# Minibinder design review: an ArsR/SmtB family transcription factor

A lone tyrosine near the C terminus stood out among the aliphatic side chains of this largely helical site. The target was an ArsR/SmtB family transcription factor from Spirosoma sp. KNUC1025.

Target sequence: MTDLTIDRVAEVLEAMAHPMRVRILATLAGKHHMTLGTLEQQLEISFPVLSSHLAQLKDQNILTSEYQGNEVCYSLADASLQKVASLLRAKYC

Starting binder, 89 residues: PSEAERELERIFARGAEIFQEQLDRLKELVREGKSAAEVLRGLKEFVERKIRKAEARRREVPLRAELVLAFLDYMEKVVERAQREVAAQ

The two are predicted to dock like this:
Amino acid sequence: MTDLTIDRVAEVLEAMAHPMRVRILATLAGKHHMTLGTLEQQLEISFPVLSSHLAQLKDQNILTSEYQGNEVCYSLADASLQKVASLLRAKYC
Amino acid sequence: PSEAERELERIFARGAEIFQEQLDRLKELVREGKSAAEVLRGLKEFVERKIRKAEARRREVPLRAELVLAFLDYMEKVVERAQREVAAQ
Repeated sequence: MTDLTIDRVAEVLEAMAHPMRVRILATLAGKHHMTLGTLEQQLEISFPVLSSHLAQLKDQNILTSEYQGNEVCYSLADASLQKVASLLRAKYC
Repeated sequence: PSEAERELERIFARGAEIFQEQLDRLKELVREGKSAAEVLRGLKEFVERKIRKAEARRREVPLRAELVLAFLDYMEKVVERAQREVAAQ
């Protein structure tokens, strides 16, 4: 008996509720886009692990991807996410 | 690992915890029969009240409140898109 909207909200929250995916969002803050290779370098994790997290975010339309030549670039899908990502990047306890 | 790296890990873990807490709260309110729109509106009003209270007292707004409000603004767009898709076909 779940509203499609409720399912959608829950899926987005599940995709964002992981420290590495939070870190990906924070890394993309304030950037037009980043290549997969640049993300790997900055996050210092293996391609399979990074690709899995990026796929989870892309599947929920949190990130978008685009080819520029033979490289894949990722960006935040919506301007409202820039505000979320900037808060994650800027705040330190 | 360095102290700076551990601090960044704590920040990202805290962000993930905040999102997980909102997911858990959403599930509880849905079991009570509330719509997603009612849940999001109620959470937003609560957070806005906390922010107004902190500002009136000239206190720093907590990260939790700022992050949740920004996230709820984003979720309103997700809800609006989903409703348009249902209405379209």

All structures and binding effects here came from computational prediction, not laboratory measurement.

The three-helix binder initially laid helix 1 along target residues from V9 to A26 and against that tyrosine, Y92. Helix 2 met target T5 and I6, while helix 3 touched both the target's N-terminal helix and its D78 to K91 stretch. Each round was compared with the parent sequence, the best design up to that point.

## Round 1: E7K and Q20S

In the E7K, Q20S variant, predicted recognition of the target was intact. On helix 1, E7 had grazed target Y92, whereas K7 rested on C93. Position 20 only brushed target A17 with either side chain. Neither replacement was kept.

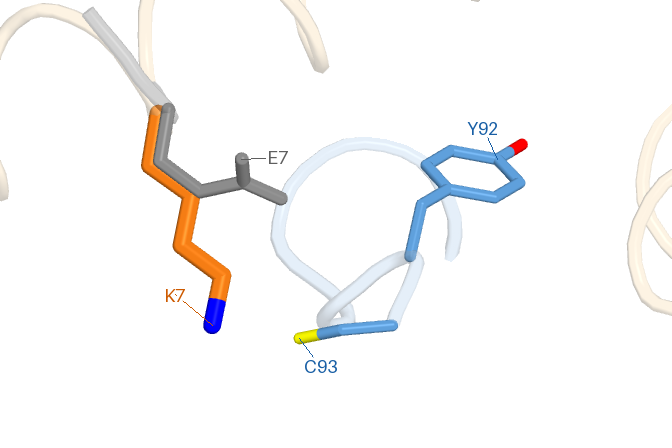
E7K near target Y92 and C93, with the old side chain gray, the new one orange and target residues blue. These views use one predicted model apiece and draw its polar contacts as dashes; the text counts only contacts that most of the models share.

## Round 2: F12P and A70G

F12P with A70G rendered the binder neither more nor less potent in the prediction, and the parent sequence stayed. F12 had covered target V22, R23 and A26; proline met P19 and R23. On helix 3, glycine gave up most of alanine's contact with target K83 and V84. Both substitutes usually destabilize helices, and the contacts did not explain this tolerance.

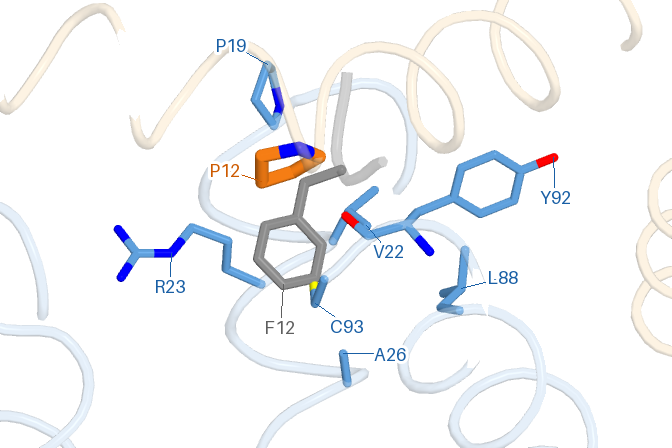
F12P with target P19, V22, R23 and A26.

## Round 3: Q22A and Y74F

The Q22A, Y74F variant looked like a better binder in the model and became the parent sequence. Position 22 stayed against target L13. On helix 3, Y74 had touched target D78, S80 and L81; phenylalanine left S80 and added V12 and M16. Losing the hydroxyl may have let the ring settle among nonpolar residues, though neither replacement was tested alone.

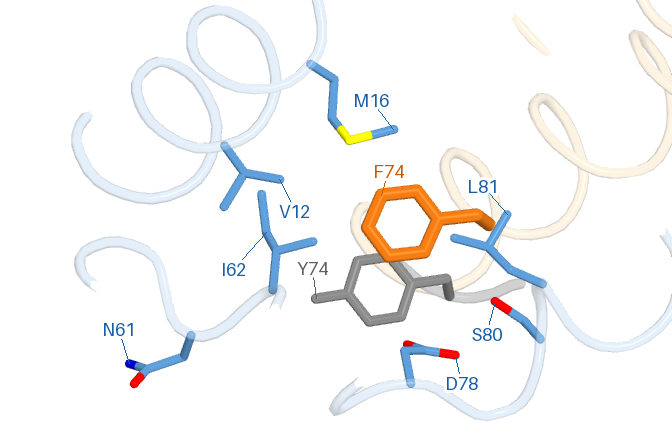
Y74F with target V12, M16, D78, S80 and L81.

## Round 4: A36V and F71K

The takeaway for A36V with F71K was that predicted binding deteriorated sharply. A36 on helix 2 had touched target D3 and I6, and F71 on helix 3 had lain against target V22 and L81. The variant could not be placed reliably. Burying lysine's charge among hydrocarbon side chains was a plausible cause.

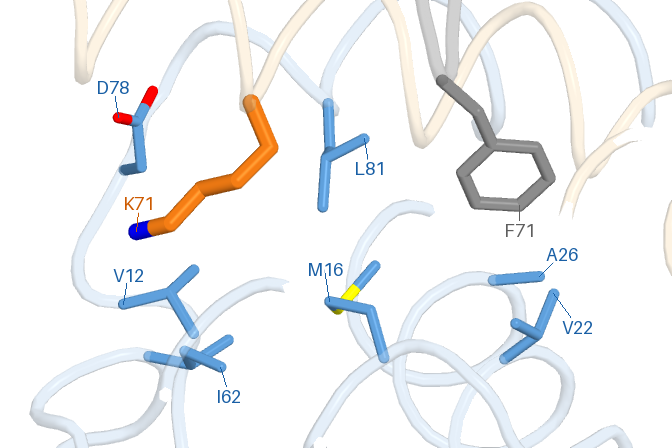
F71K laid onto the earlier pose, with target M16, V22 and L81.

## Round 5: F19L and Q89N

The sequence containing F19L and Q89N was predicted to bind far more loosely. Leucine kept F19's contacts with target M16 and A17, while the binder's last residue lost a faint touch on T5. Elsewhere, binder A22 left target L13. Leucine may have filled the space less well, but the contacts hardly explained so large a drop.

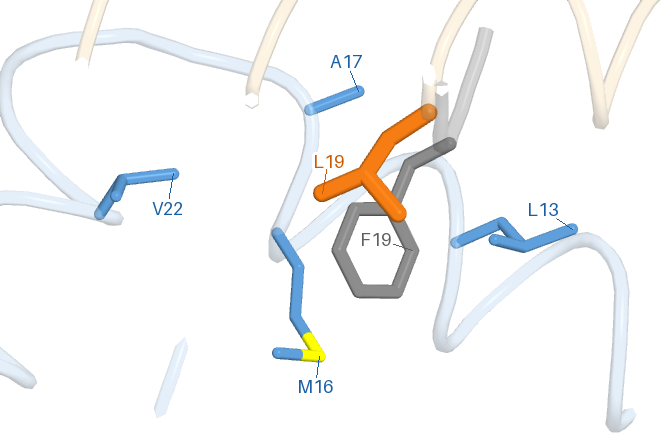
F19L with target L13, M16, A17 and V22.

## Round 6: A16W and Q20Y

With A16W and Q20Y, the modelled binder was likely much looser than the parent sequence. A16 had nestled against target A17, H18 and P19; tryptophan merely skimmed M16 and V22. Y20 gained firmer contact with target A17, but the binder shifted, suggesting too little room for an indole at position 16.

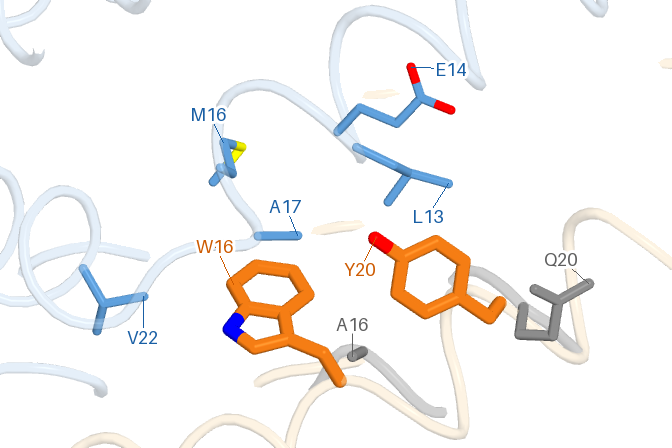
A16W and Q20Y near target M16, A17 and V22, with the old binder overlaid on the new pose.

## Round 7: A36W and E85A

In the A36W, E85A variant, computed recognition was far poorer. Position 36 exchanged target D3 and I6 for V9, and alanine removed the salt bridge from E85, on helix 3, to target R8. Added bulk, lost charge pairing or both could have been responsible.

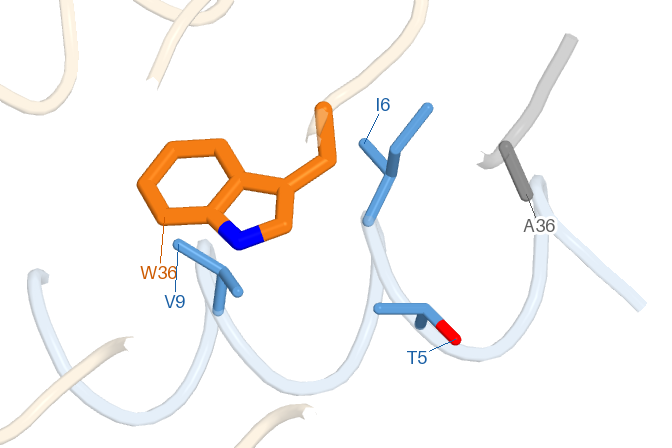
A36W near target T5, I6 and V9, with the old binder overlaid on the new pose.

## Round 8: G15V and Q89R

G15V with Q89R rendered the binder more potent in the prediction, and both were carried forward. On helix 1, valine settled against target V22, which glycine had scarcely reached. Q89 had only grazed target T5; arginine hydrogen-bonded to it and formed a salt bridge with D3. Either the nonpolar packing or the polar anchor could have helped.

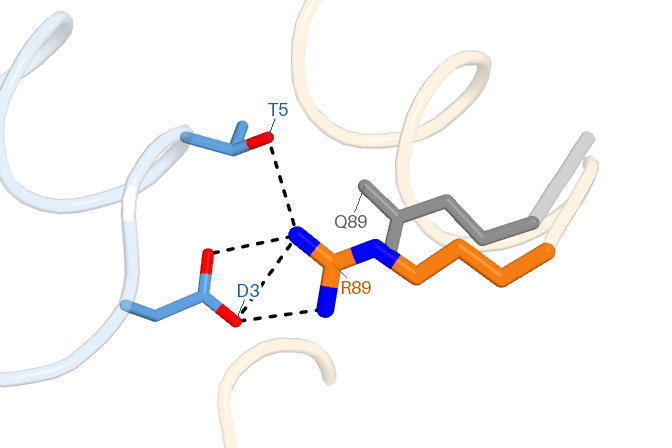
Q89R with target D3 and T5.

## Round 9: E9L and F74R

The E9L, F74R variant looked like a worse binder than the parent sequence in the model. Position 9 made no lasting contact either way. F74 had sat among target V12, M16, I62 and L81. In a shifted pose, arginine kept L81, paired with target D78 and hydrogen-bonded to the N61 backbone, apparently a poor trade for burying a ring.

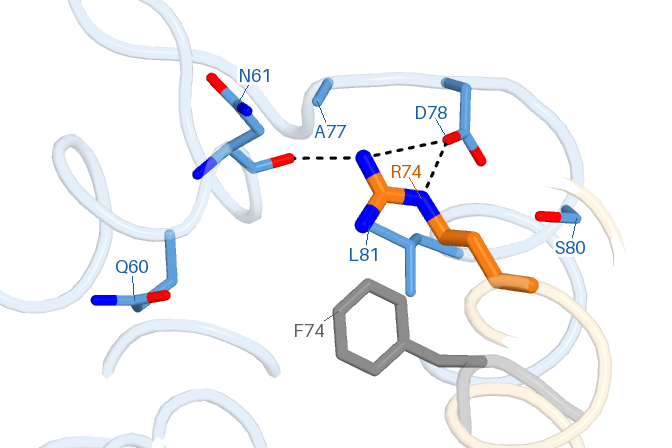
F74R near target N61, D78 and L81, with the old binder overlaid on the new pose.

## Round 10: V39Y and L67Y

For V39Y with L67Y, the takeaway was a steep fall in predicted binding. V39 on helix 2 had touched target I6, and L67 on helix 3 had fitted against target V84, L87 and L88. No dependable pose emerged, perhaps because tyrosine was too large or polar for one or both sites.

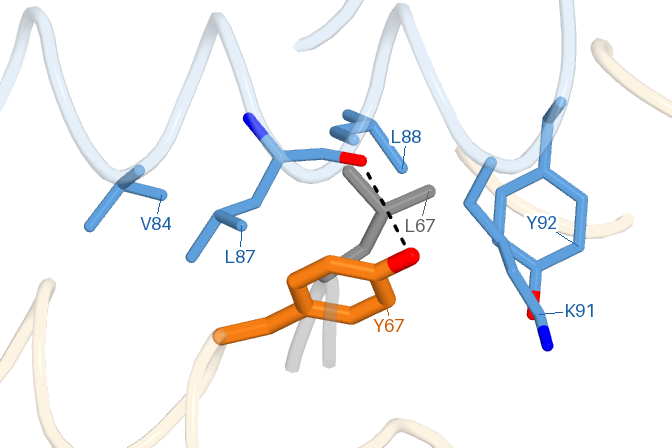
L67Y with target V84, L87, L88, K91 and Y92.

## Round 11: A16L and F19Y

The sequence containing A16L and F19Y was computed to bind more loosely. L16 kept alanine's partners and added target V22, which binder V15 lost. Y19 retained target L13, M16 and A17. Crowding at position 16 would fit round 6, although the new hydroxyl might also have carried a cost.

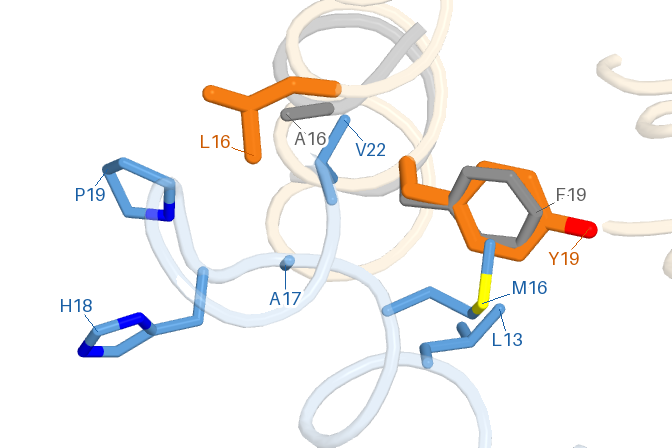
A16L and F19Y with target L13, M16, A17, H18, P19 and V22.

## Round 12: V15Q and L23Q

With V15Q and L23Q, predicted binding was likely far looser. Q15 kept target V22 and hydrogen-bonded to the L88 backbone. Q23 kept target L13 and E14, but swapped leucine's packing against A10 for a backbone hydrogen bond. The binder moved, and the new bonds probably failed to repay the cost of stripping water from two amides.

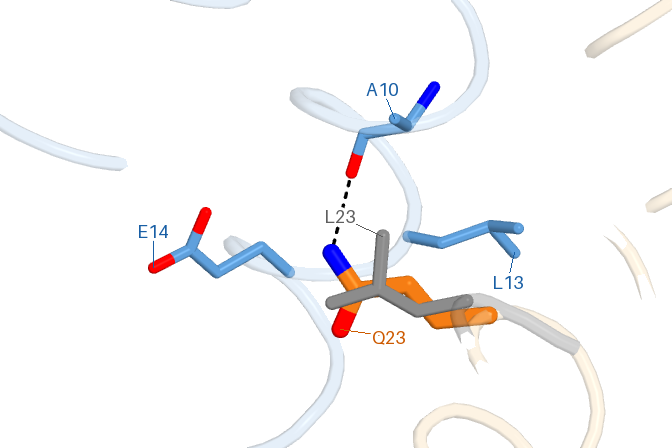
L23Q with target A10, L13 and E14.

## Round 13: F12Y and L67I

In the F12Y, L67I variant, modelled recognition was intact, and the parent sequence stayed. Y12 covered target V22, R23 and A26 as phenylalanine had. I67 lost target V84 and only brushed L87 and L88, so lighter packing there seemed tolerable.

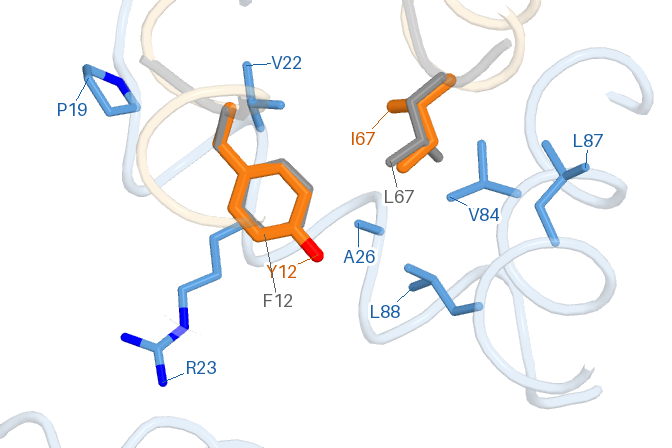
F12Y and L67I with target V22, R23, A26, V84, L87 and L88.

## Round 14: L40K and E85Q

L40K with E85Q rendered the binder much less potent in the prediction. On helix 2, lysine abandoned leucine's contact with target I6. E85 had hydrogen-bonded to target T5, whereas glutamine only grazed R8. As in round 7, disturbing helix 2 and E85 together seemed to weaken the hold on the target's N-terminal helix.

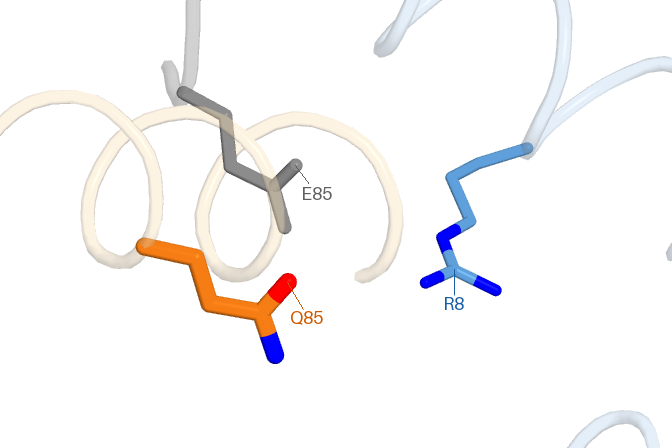
E85Q near target R8, with the old binder overlaid on the new pose.

## Round 15: A70I and F71Y

The A70I, F71Y variant looked like a better binder in the model and became the parent sequence. A70 had rested on target K83 alone; isoleucine also reached L81, V84 and L87. Y71 kept target M16, V22 and L81, exchanged L25 for V84 and hydrogen-bonded to the V22 backbone. Fuller packing, a satisfied hydroxyl or both may have contributed.

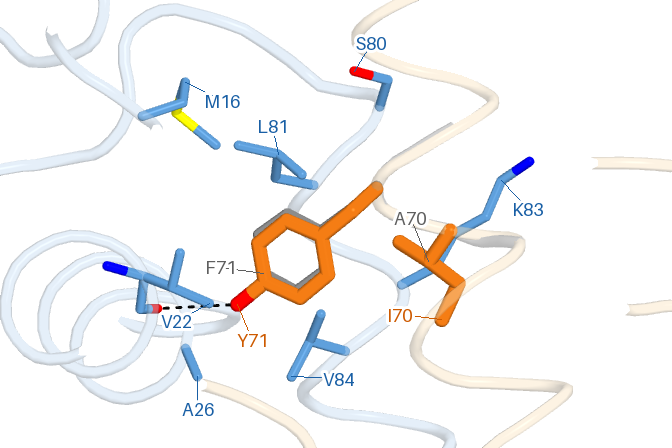
A70I and F71Y with target M16, V22, L81, K83 and V84.

## Round 16: I70A and F74R

The takeaway for I70A with F74R was that computed binding deteriorated greatly. Alanine reduced isoleucine's broad contact to a light touch on target K83 and L87. Arginine left F74's largely nonpolar pocket for target S80, and the pose changed. Helix 3 had apparently lost two hydrophobic supports at once.

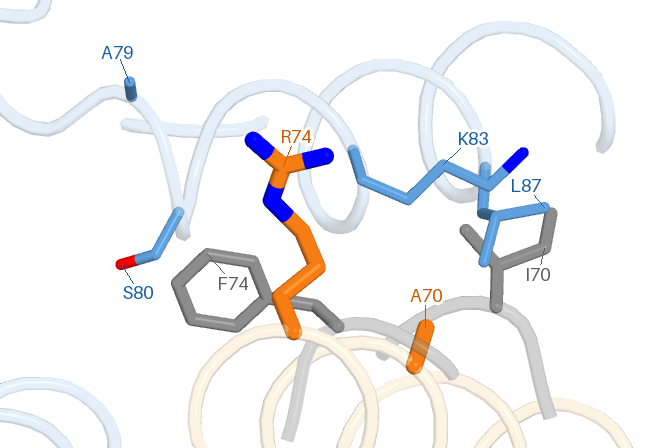
I70A and F74R near target S80, K83 and L87, with the old binder overlaid on the new pose.

## Round 17: E9Q and L63V

The sequence containing E9Q and L63V was predicted to bind about as tightly and was not adopted. Glutamine lost the salt bridge that E9 by then made with target R23. On helix 3, V63 kept target K91 and Y92 but released L87. Both lost contacts appeared dispensable.

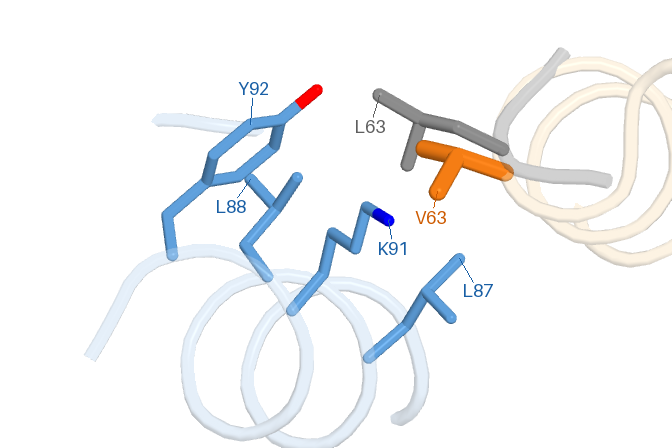
L63V with target L87, L88, K91 and Y92.

## Round 18: L23Y and A36Q

With L23Y and A36Q, the modelled binder was likely on par with the parent sequence, which was retained. Y23 kept target A10, L13 and E14, while Q36 kept target I6 and added a hydrogen bond to D3. Both positions evidently had room for some larger side chains.

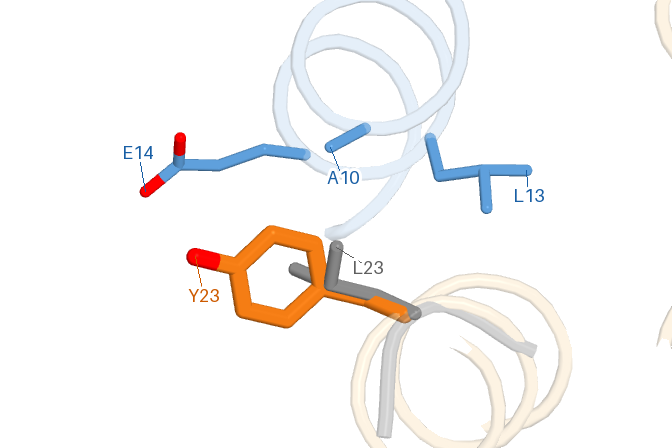
L23Y with target A10, L13 and E14.

## Round 19: E9G and F74R

In the E9G, F74R variant, predicted recognition was far poorer. Glycine lost the salt bridge to target R23. Arginine bonded with target D78 and S80 but gave up V12, M16, I62 and L81. Since round 17 had tolerated losing that bridge, F74R was the likelier cause, though glycine may also have weakened helix 1.

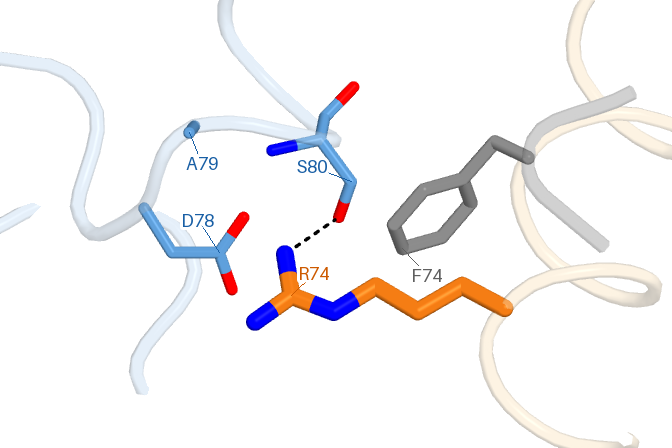
F74R near target D78, A79 and S80, with the old binder overlaid on the new pose.

## What the target wanted from a binder

The best design came from round 15. It carried G15V, Q22A, A70I, F71Y, Y74F and Q89R, and was predicted to bind far better than the start, with a confidently modelled interface.

Final sequence: PSEAERELERIFARVAEIFQEALDRLKELVREGKSAAEVLRGLKEFVERKIRKAEARRREVPLRAELVLIYLDFMEKVVERAQREVAAR

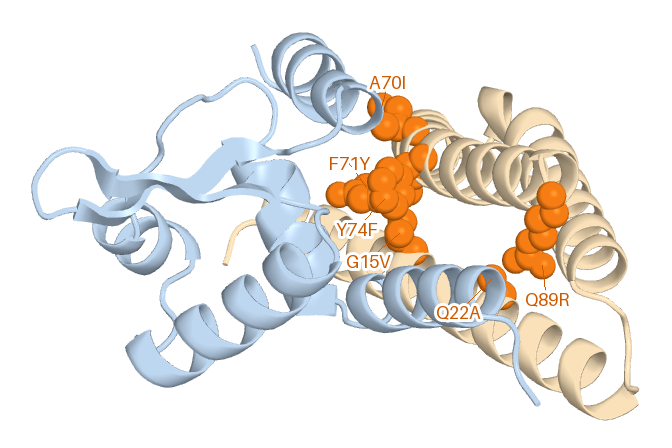
The final complex, with the target pale blue, the binder pale orange and side chains that differ from the start as orange spheres.

The predictions favored a hydrophobic center, although paired replacements left individual contributions uncertain. On helix 3, that meant F74 against target V12, M16, I62 and L81, the ring of Y71 bonding to the target V22 backbone, and aliphatic residues at 67 and 70 facing target V84 and L87. On helix 1, they favored valine at 15, a small residue at 16, phenylalanine at 19, and leucine or tyrosine at 23. Near the target's N terminus, they favored nonpolar V39 and L40 against target I6, with binder E85 and R89 pairing with target R8 and D3.

Binder positions 7, 9, 12 and 63 tolerated some change. The predictions disfavored variants with positive charge at 40, 71 or 74, glutamines at 15 and 23 together, added bulk at 16, or large rings at 36, 39 and 67. New polar bonds did not appear to make up for lost hydrophobic packing at the center.